Reading the interface of a minibinder against a DUF3846 protein

The target is a DUF3846 domain-containing protein from Eubacteriales, possibly a single domain of a longer chain. Its site is a set of strands bearing aromatic side chains, bordered by loops with several acidic residues.

Target sequence: MDNLAIHFLNGDEQLVTQEAVNKLIFNIRNNQISNAWLALDEYGEEDFLSVDIANRWVALAFNTWDENGIAHMYQPINPKYEDSQEDAPVNIGSQTPVLKRNAIDNLDLAAECVLHFAKTGELYPNLKWEEAE

The starting binder, 85 residues in four helices: MSKEEVEKVIEMLKNAYDYAKKTGNLALFIMRIFKVLREGGLGSEEYREKLLEIRDLADNGNYEEAYKKLEELLEKAEKELRAKA

Modelled complex:
């Protein structure tokens, strides 16, 4: 299972390799079971987007930290399943269940979300994101 | 370090531990825990190696042992931090 750490370098540092991003996008588009995270810093110590792929679904979770070290996790809202309480056939980190409401069943859309984050460090603006409870 | 600075580092460690436990995703948060230790002056190779061992345990599904070792490490870290105050 591939563990992919992708760093977004600020103005003093280079972006992490395009090869790693391309591999993650390939895995998403081809439904290759894997997990990865894209970190905004060189060592993966700060905010990151986790990406889990299984059964043609993708779970994206943005993890961020406040000034007191309390973590907050944000997930997309899937409009097709906004009222659903069913689990998606994909887990965060192989362990944490995800509702269909908070997972993506369109592999190309998930790839767009990951590409946007890799390029900008920001969540994809054409989906709504909500904090996980 | 002042007493207030030490207490903030200890609280940040507890918050990271509690979140990892709540989510069941310990391995993803190990590097964050190391960052907090380093900010408190405990960024030694010894701490790094022990945290990576804990991450490996969690990655292999040995969660109970991983949490036990992490609790022991954080108790040691708390003692060392308080000794600096």
């Amino acid at each position: 299972m591939d563990n992919l750490a992708i760093h977004f370098l600020n103005g003093d540092e280079q972006l992490v390799t395009q090869e790693a991003v391309n591999k993650l996008i390939f895995n998403i588009r081809n439904n290759q079971i894997s997990n990865a995270w894209l970190a905004l810093d060189e060592y993966g110590e700060e905010d990151f987007l986790s990406v889990d792929i299984a059964n043609r679904w993708v779970a994206l979770a943005f993890n961020t930290w406040d000034e007191n070290g309390i973590a907050h996790m944000y997930q997309p809202i899937n409009p097709k399943y906004e009222d659903s309480q069913e689990d998606a056939p994909v887990n965060i980190g192989s362990q944490t269940p995800v509702l269909k409401r908070n997972a993506i069943d369109n592999l190309d859309l998930a790839a767009e979300c990951v590409l946007h984050f890799a390029k900008t460090g920001e969540l994809y603006p054409n989906l709504k994101w909500e904090e996980a409870e | 370090m002042s007493k207030e600075e030490v207490e903030k580092v200890i609280e940040m460690l507890k918050n990271a531990y509690d979140y990892a436990k709540k989510t069941g995703n310990l391995a993803l948060f190990i590097m964050r825990i190391f960052k907090v230790l380093r900010e408190g002056g405990l960024g030694s190779e010894e701490y790094r190696e022990k945290l990576l061992e804990i991450r490996d345990l969690a990655d292999n599904g040995n969660y109970e042992e991983a949490y036990k070792k992490l609790e022991e490490l954080l108790e040691k870290a708390e003692k060392e931090l308080r000794a600096k105050a």

Every structure and every effect on binding described here is computed, and none is measured.

At the start, the binder's Leu28 and Phe29 lie among the target's Trp37, Phe48 and Trp65. Further along helix 2, its Arg32, Lys35 and Arg38 face the target's Glu45 and Glu46. Each trial mutates the running best, initially this design, and only improvements are carried forward.

Trial 1 changes Arg32 to Leu and Arg38 to Asp, and the binder is predicted to bind far less strongly. The arginines form salt bridges with the target's Glu46 and Glu45, respectively, while the variant cannot be placed reliably. Losing positive charge and adding an acid beside an acidic loop is a likely cause, though neither mutation is tested alone.

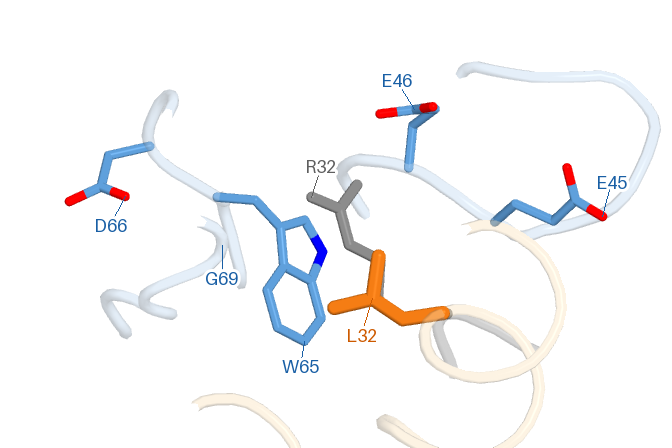
Arg32 to Leu, laid onto the earlier design's pose near target Glu45, Glu46 and Trp65, with the old side chain gray, the new one orange and target residues blue. Only one of the repeated predictions is pictured each time, with dashes for its possible hydrogen bonds; the text counts only contacts that most of the models share.

In trial 2, the modelled interface after Lys8 to Phe is plausibly as stable as before. Either side chain on helix 1 only grazes the target's Glu67 and Asn68, so the ring probably has little to bury itself against. A new contact between binder Asn25 and target Ile92 brings no evident benefit.

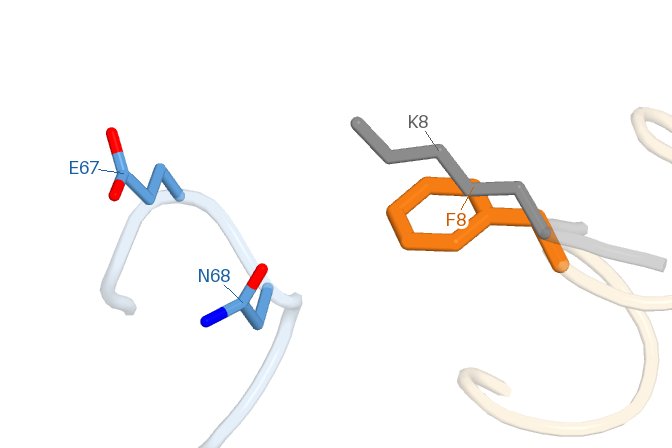
Lys8 to Phe beside target Glu67 and Asn68.

Trial 3 is Met12 to Tyr, and in a word the prediction is neutral. Methionine on helix 1 rests against the target's Gly69. Tyrosine reaches Asn68 as well, and binder Ala16 meets target Trp65, a reminder that added contacts need not improve a design.

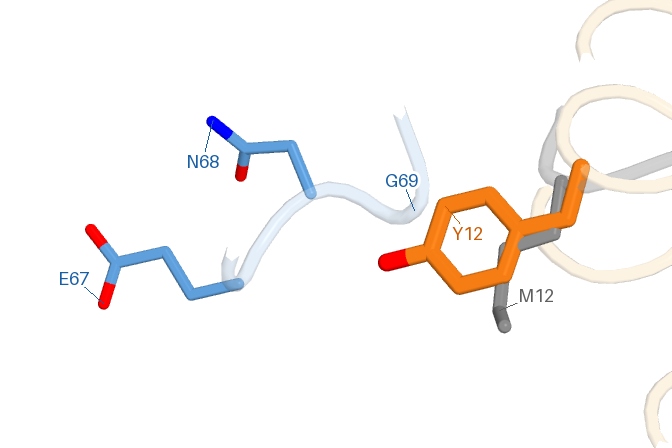
Met12 to Tyr with target Glu67, Asn68 and Gly69.

With Asn25 to Ser in trial 4, the binder is expected to bind about as strongly. This residue sits in the loop between helices 1 and 2. Asparagine skims the target's Ile92 and Gly93, and serine its Ile92 and Gln95, so one loosely engaged polar group replaces another.

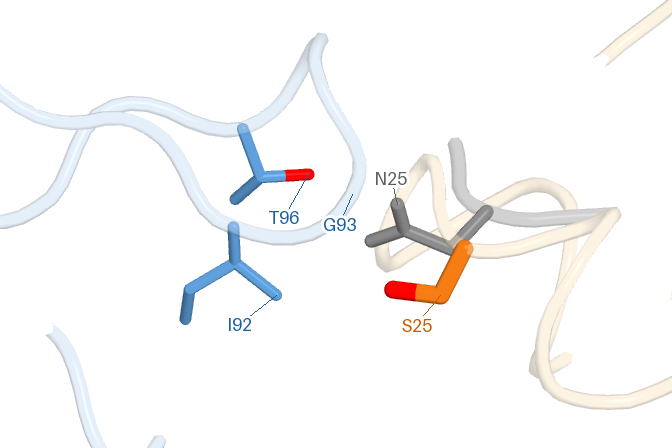
Asn25 to Ser near target Ile92, Gly93 and Thr96.

After Leu28 to Pro in trial 5, the computed interface is plausibly more stable. Both residues lie against the target's Trp37 and Phe48, but helix 1 gains contacts: Ala16 meets target Trp65, while Tyr19 touches target His72 and hydrogen bonds to the Met73 backbone. Proline is often tolerated near the start of a helix, and its compact ring may let the binder settle closer. This becomes the running best.

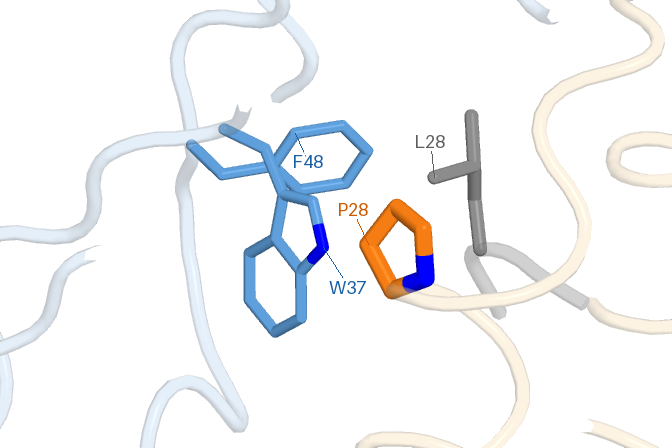
Leu28 to Pro against target Trp37 and Phe48.

Trial 6 pairs Pro28 to Gln with Arg38 to Lys, and the one-word prediction is worse. Glutamine keeps the aromatic contacts and hydrogen bonds to the target's Gly44 backbone, and lysine keeps the salt bridge to Glu45. However, binder Ala16 leaves target Trp65, which suggests a looser fit.

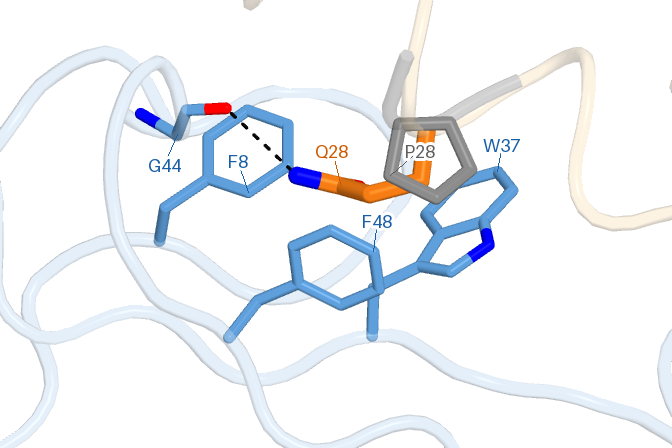
Pro28 to Gln among target Phe8, Trp37, Gly44 and Phe48.

If the binder takes Arg32 to Glu, as in trial 7, it is predicted to bind far less strongly. Arginine pairs with the target's Glu46 and lies along Trp65, whereas glutamate yields no dependable bound arrangement. This single mutation reverses the charge, so repulsion from the acidic loop is a reasonable inference.

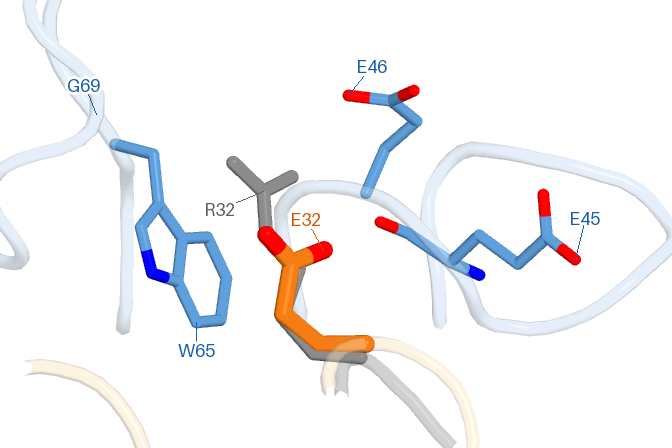
Arg32 to Glu with target Glu45, Glu46 and Trp65.

In trial 8, Thr23 to Asn with Pro28 to Ile leaves the modelled interface plausibly less stable. At the end of helix 1, residue 23 keeps its backbone hydrogen bond to target Thr96 but loses touch with Met73. Isoleucine still meets the target's Trp37 and Phe48. Nearby binder residues both gain and lose contacts, and the cost cannot be assigned to either mutation.

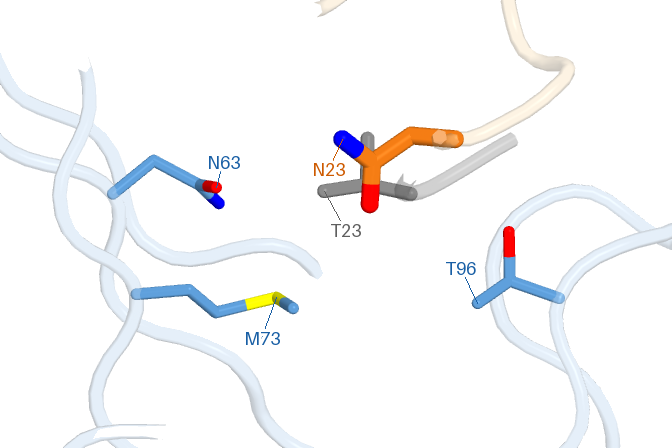
Thr23 to Asn near target Asn63, Met73 and Thr96.

Trial 9 combines Lys22 to Thr and Tyr63 to Asn, for a prediction best summed up as neutral. Residue 22, previously at the fringe, gains a backbone hydrogen bond with target Thr96. On helix 4, losing the tyrosine removes a hydrogen bond to the target's Gly93 backbone and most of the contact with Gln95. These changes may offset each other, or may simply matter little.

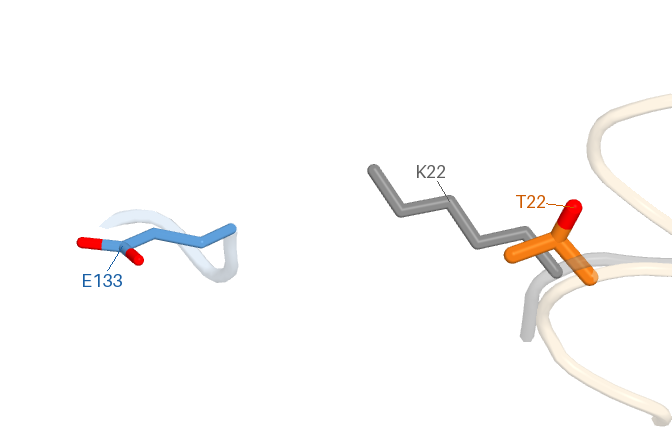
Lys22 to Thr beside target Glu133.

Given Arg32 to Val and Arg38 to Lys in trial 10, the binder is expected to bind less strongly. Lysine preserves the salt bridge to target Glu45. Valine touches the target's Glu45 and Trp65 but cannot pair with Glu46, and that missing salt bridge is the likelier cause.

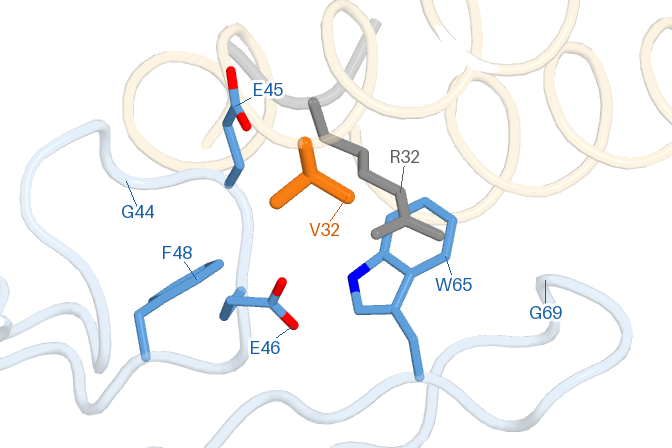
Arg32 to Val among target Glu45, Glu46, Phe48 and Trp65.

After Pro28 to Met and Met31 to Thr in trial 11, the interface is predicted to be far less stable. Residue 28 still meets the target's Trp37 and Phe48. One helical turn along, residue 31 trades contact with target Trp37 and Glu45 for a hydrogen bond to the Gly44 backbone. Both the loss of proline and the reduced nonpolar cover of Trp37 could contribute.

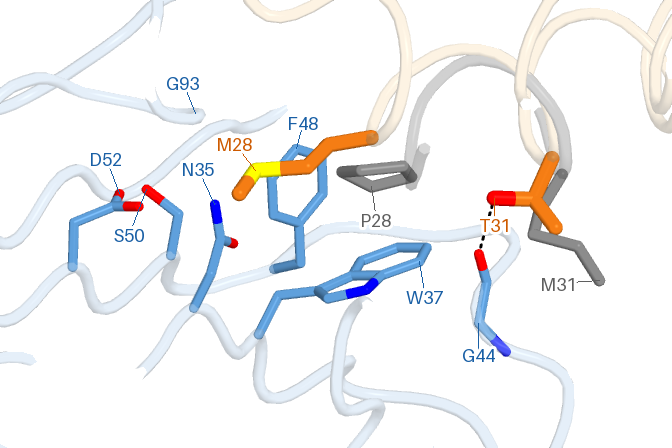
Pro28 to Met and Met31 to Thr near target Trp37, Gly44 and Phe48.

Trial 12 is Arg32 to Phe, and the computed verdict in a word is worse. The ring keeps contact with target Trp65, but the Glu46 salt bridge goes, and binder Tyr19 parts from target His72 and Met73. Covering the tryptophan appears to be only part of arginine's job.

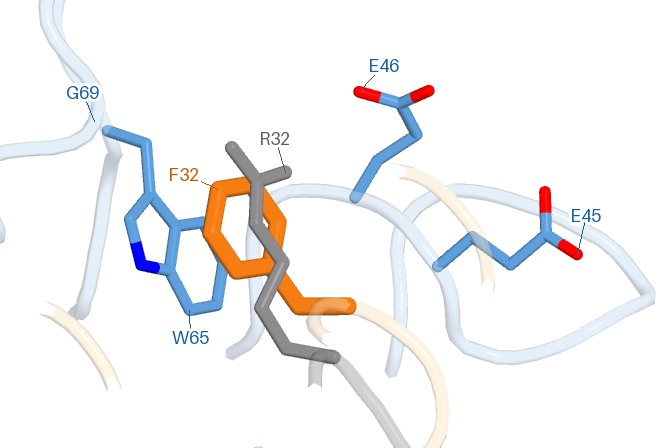
Arg32 to Phe beside target Glu45, Glu46 and Trp65.

With Arg32 to Val and Ala83 to Glu in trial 13, the binder is predicted to bind less strongly. Residue 83, on helix 4, has no lasting contact with the target in either form. Valine again meets target Glu45 and Trp65 without bridging to Glu46. A similar result with different partner mutations points toward position 32.

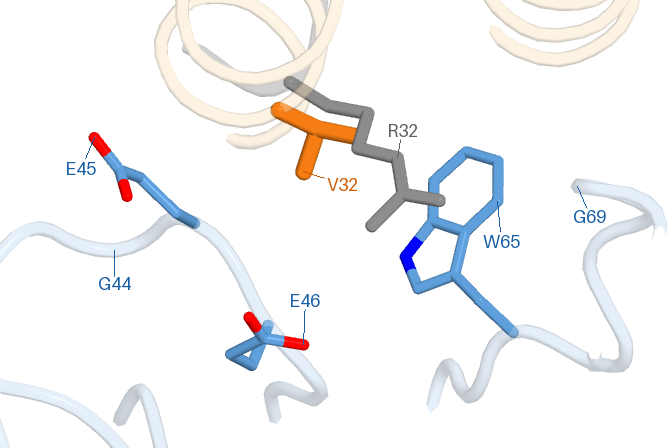
Arg32 to Val with target Gly44, Glu45, Glu46 and Trp65.

In trial 14, the modelled interface after Phe29 to Val and Asp59 to Met is plausibly far more stable. Valine keeps contact with target Trp65 but gives up Phe48, while methionine on helix 3 reaches target Trp37, where aspartate had no steady partner. Binder Tyr19 shifts from the target's His72 and Met73 backbone toward Trp65 and Asn63, hydrogen bonding to the latter. A smaller residue 29 may make room for it, and replacing an acid may suit this acidic target, but the effects are not separated. Both mutations enter the running best.

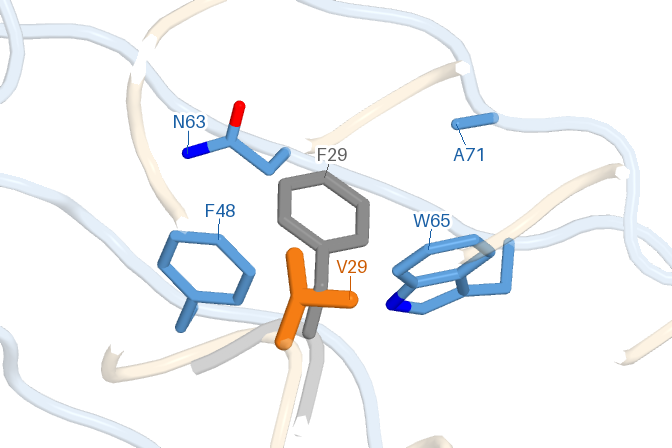
Phe29 to Val among target Phe48, Asn63, Trp65 and Ala71.

Trial 15 is Met59 to Lys, and neutral sums up the prediction. Lysine lies against target Trp37 as methionine does, presumably through the hydrocarbon part of its side chain. Methionine itself therefore seems dispensable, though it stays in the running best.

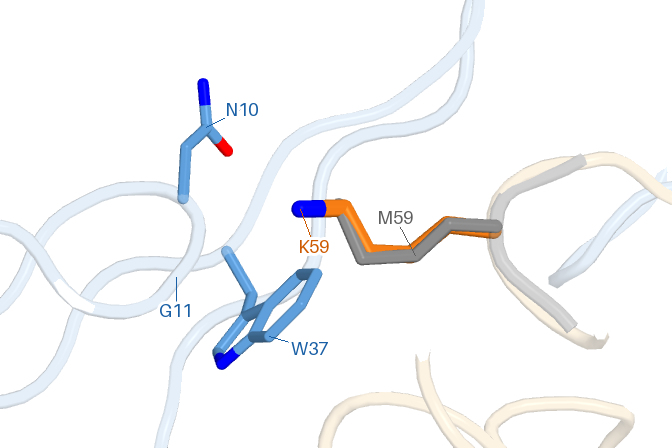
Met59 to Lys near target Asn10, Gly11 and Trp37.

If the binder takes Asn25 to Leu, as in trial 16, it is expected to bind more strongly. Asparagine by now touches target Phe48 and hydrogen bonds to Ser50. Leucine gives up that bond and nestles against Phe48, Ser50 and Ile92. The backbones of binder Lys21 and Lys22 gain hydrogen bonds to target Gln95, while binder Tyr63 disengages. Leucine probably buries nonpolar surface that asparagine, or the earlier serine, cannot. It joins the running best.

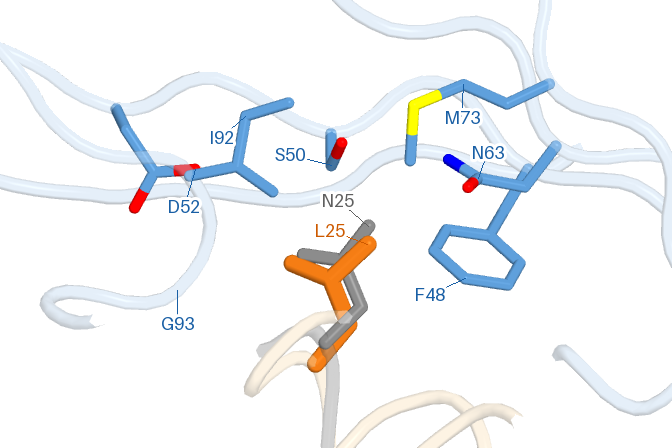
Asn25 to Leu among target Phe48, Ser50 and Ile92.

After Pro28 to Phe and Met59 to Thr in trial 17, the computed interface is plausibly far less stable. Phenylalanine reaches target Ser50 as well as Trp37 and Phe48, and binder Leu25 loses Ser50. Hydrogen bonds from binder Lys22 to target Gln95 and binder Arg55 to target Gly11 also disappear. Residue 59 is now peripheral in either form, so crowding at position 28 is the more likely explanation.

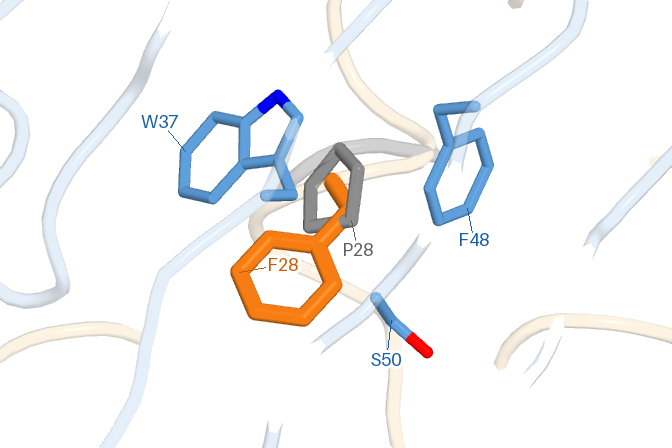
Pro28 to Phe against target Trp37, Phe48 and Ser50.

Trial 18 is Arg38 to Lys alone, and the prediction in a word is neutral. Either positive side chain forms the salt bridge to target Glu45. This supports attributing the losses in trials 6 and 10 to positions 28 and 32, although the running best has since changed.

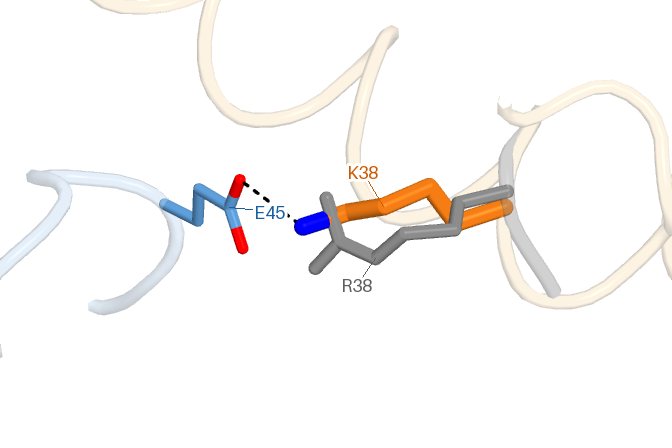
Arg38 to Lys beside target Glu45.

With Met12 to Tyr and Tyr19 to Met in trial 19, the binder is predicted to bind about as strongly. Tyr12 adds contact with target Asn68 and a hydrogen bond to the Glu67 backbone. Met19 loses the hydrogen bond to target Asn63 but stays against Asn63, Trp65 and Ala71 and adds Phe48. Filling this space may matter more than the hydroxyl does, unless the mutations compensate for each other.

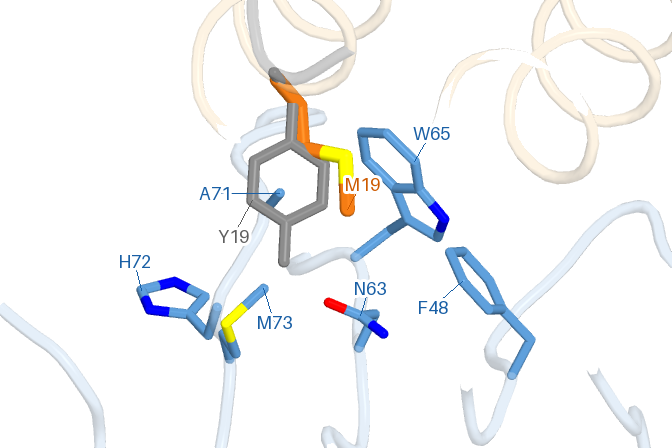
Tyr19 to Met among target Phe48, Asn63, Trp65 and Ala71.

The best design overall is that of trial 16, carrying Asn25 to Leu, Leu28 to Pro, Phe29 to Val and Asp59 to Met. It is predicted to bind far more strongly than the start.

Final sequence: MSKEEVEKVIEMLKNAYDYAKKTGLLAPVIMRIFKVLREGGLGSEEYREKLLEIRDLAMNGNYEEAYKKLEELLEKAEKELRAKA

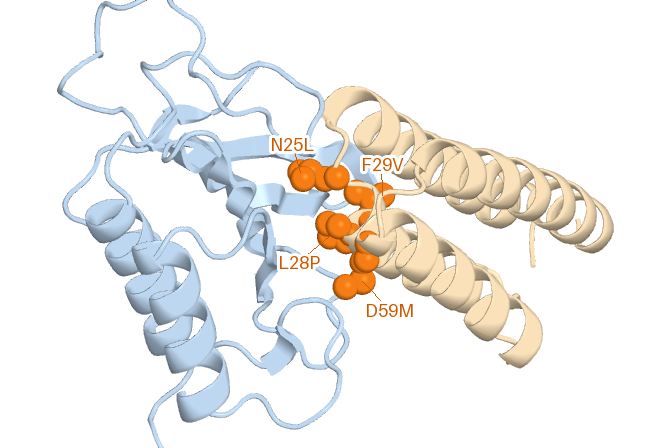
The whole final complex, with the target pale blue, the binder pale orange and side chains that differ from the start as orange spheres.

Against this target, the predictions favor closely fitting nonpolar side chains over the aromatic patch of Trp37, Phe48 and Trp65. On the binder, that means leucine at 25, proline at 28, and valine at 29 together with methionine or lysine at 59. A large residue at 19, either tyrosine or apparently methionine, lies against the same strands, while the backbone of residues 21 to 23 holds the target's Gln95 and Thr96.

They also favor positive charge facing the target's Glu45 and Glu46. Binder position 32 does best with arginine, which combines a salt bridge with aromatic contact, and 38 accepts arginine or lysine. Lys35 also forms a salt bridge but is never varied. The changes to avoid are an uncharged or, especially, acidic residue at 32 and probably anything bulkier than proline at 28, while larger rings at the outlying positions 8 and 12 offer no predicted gain.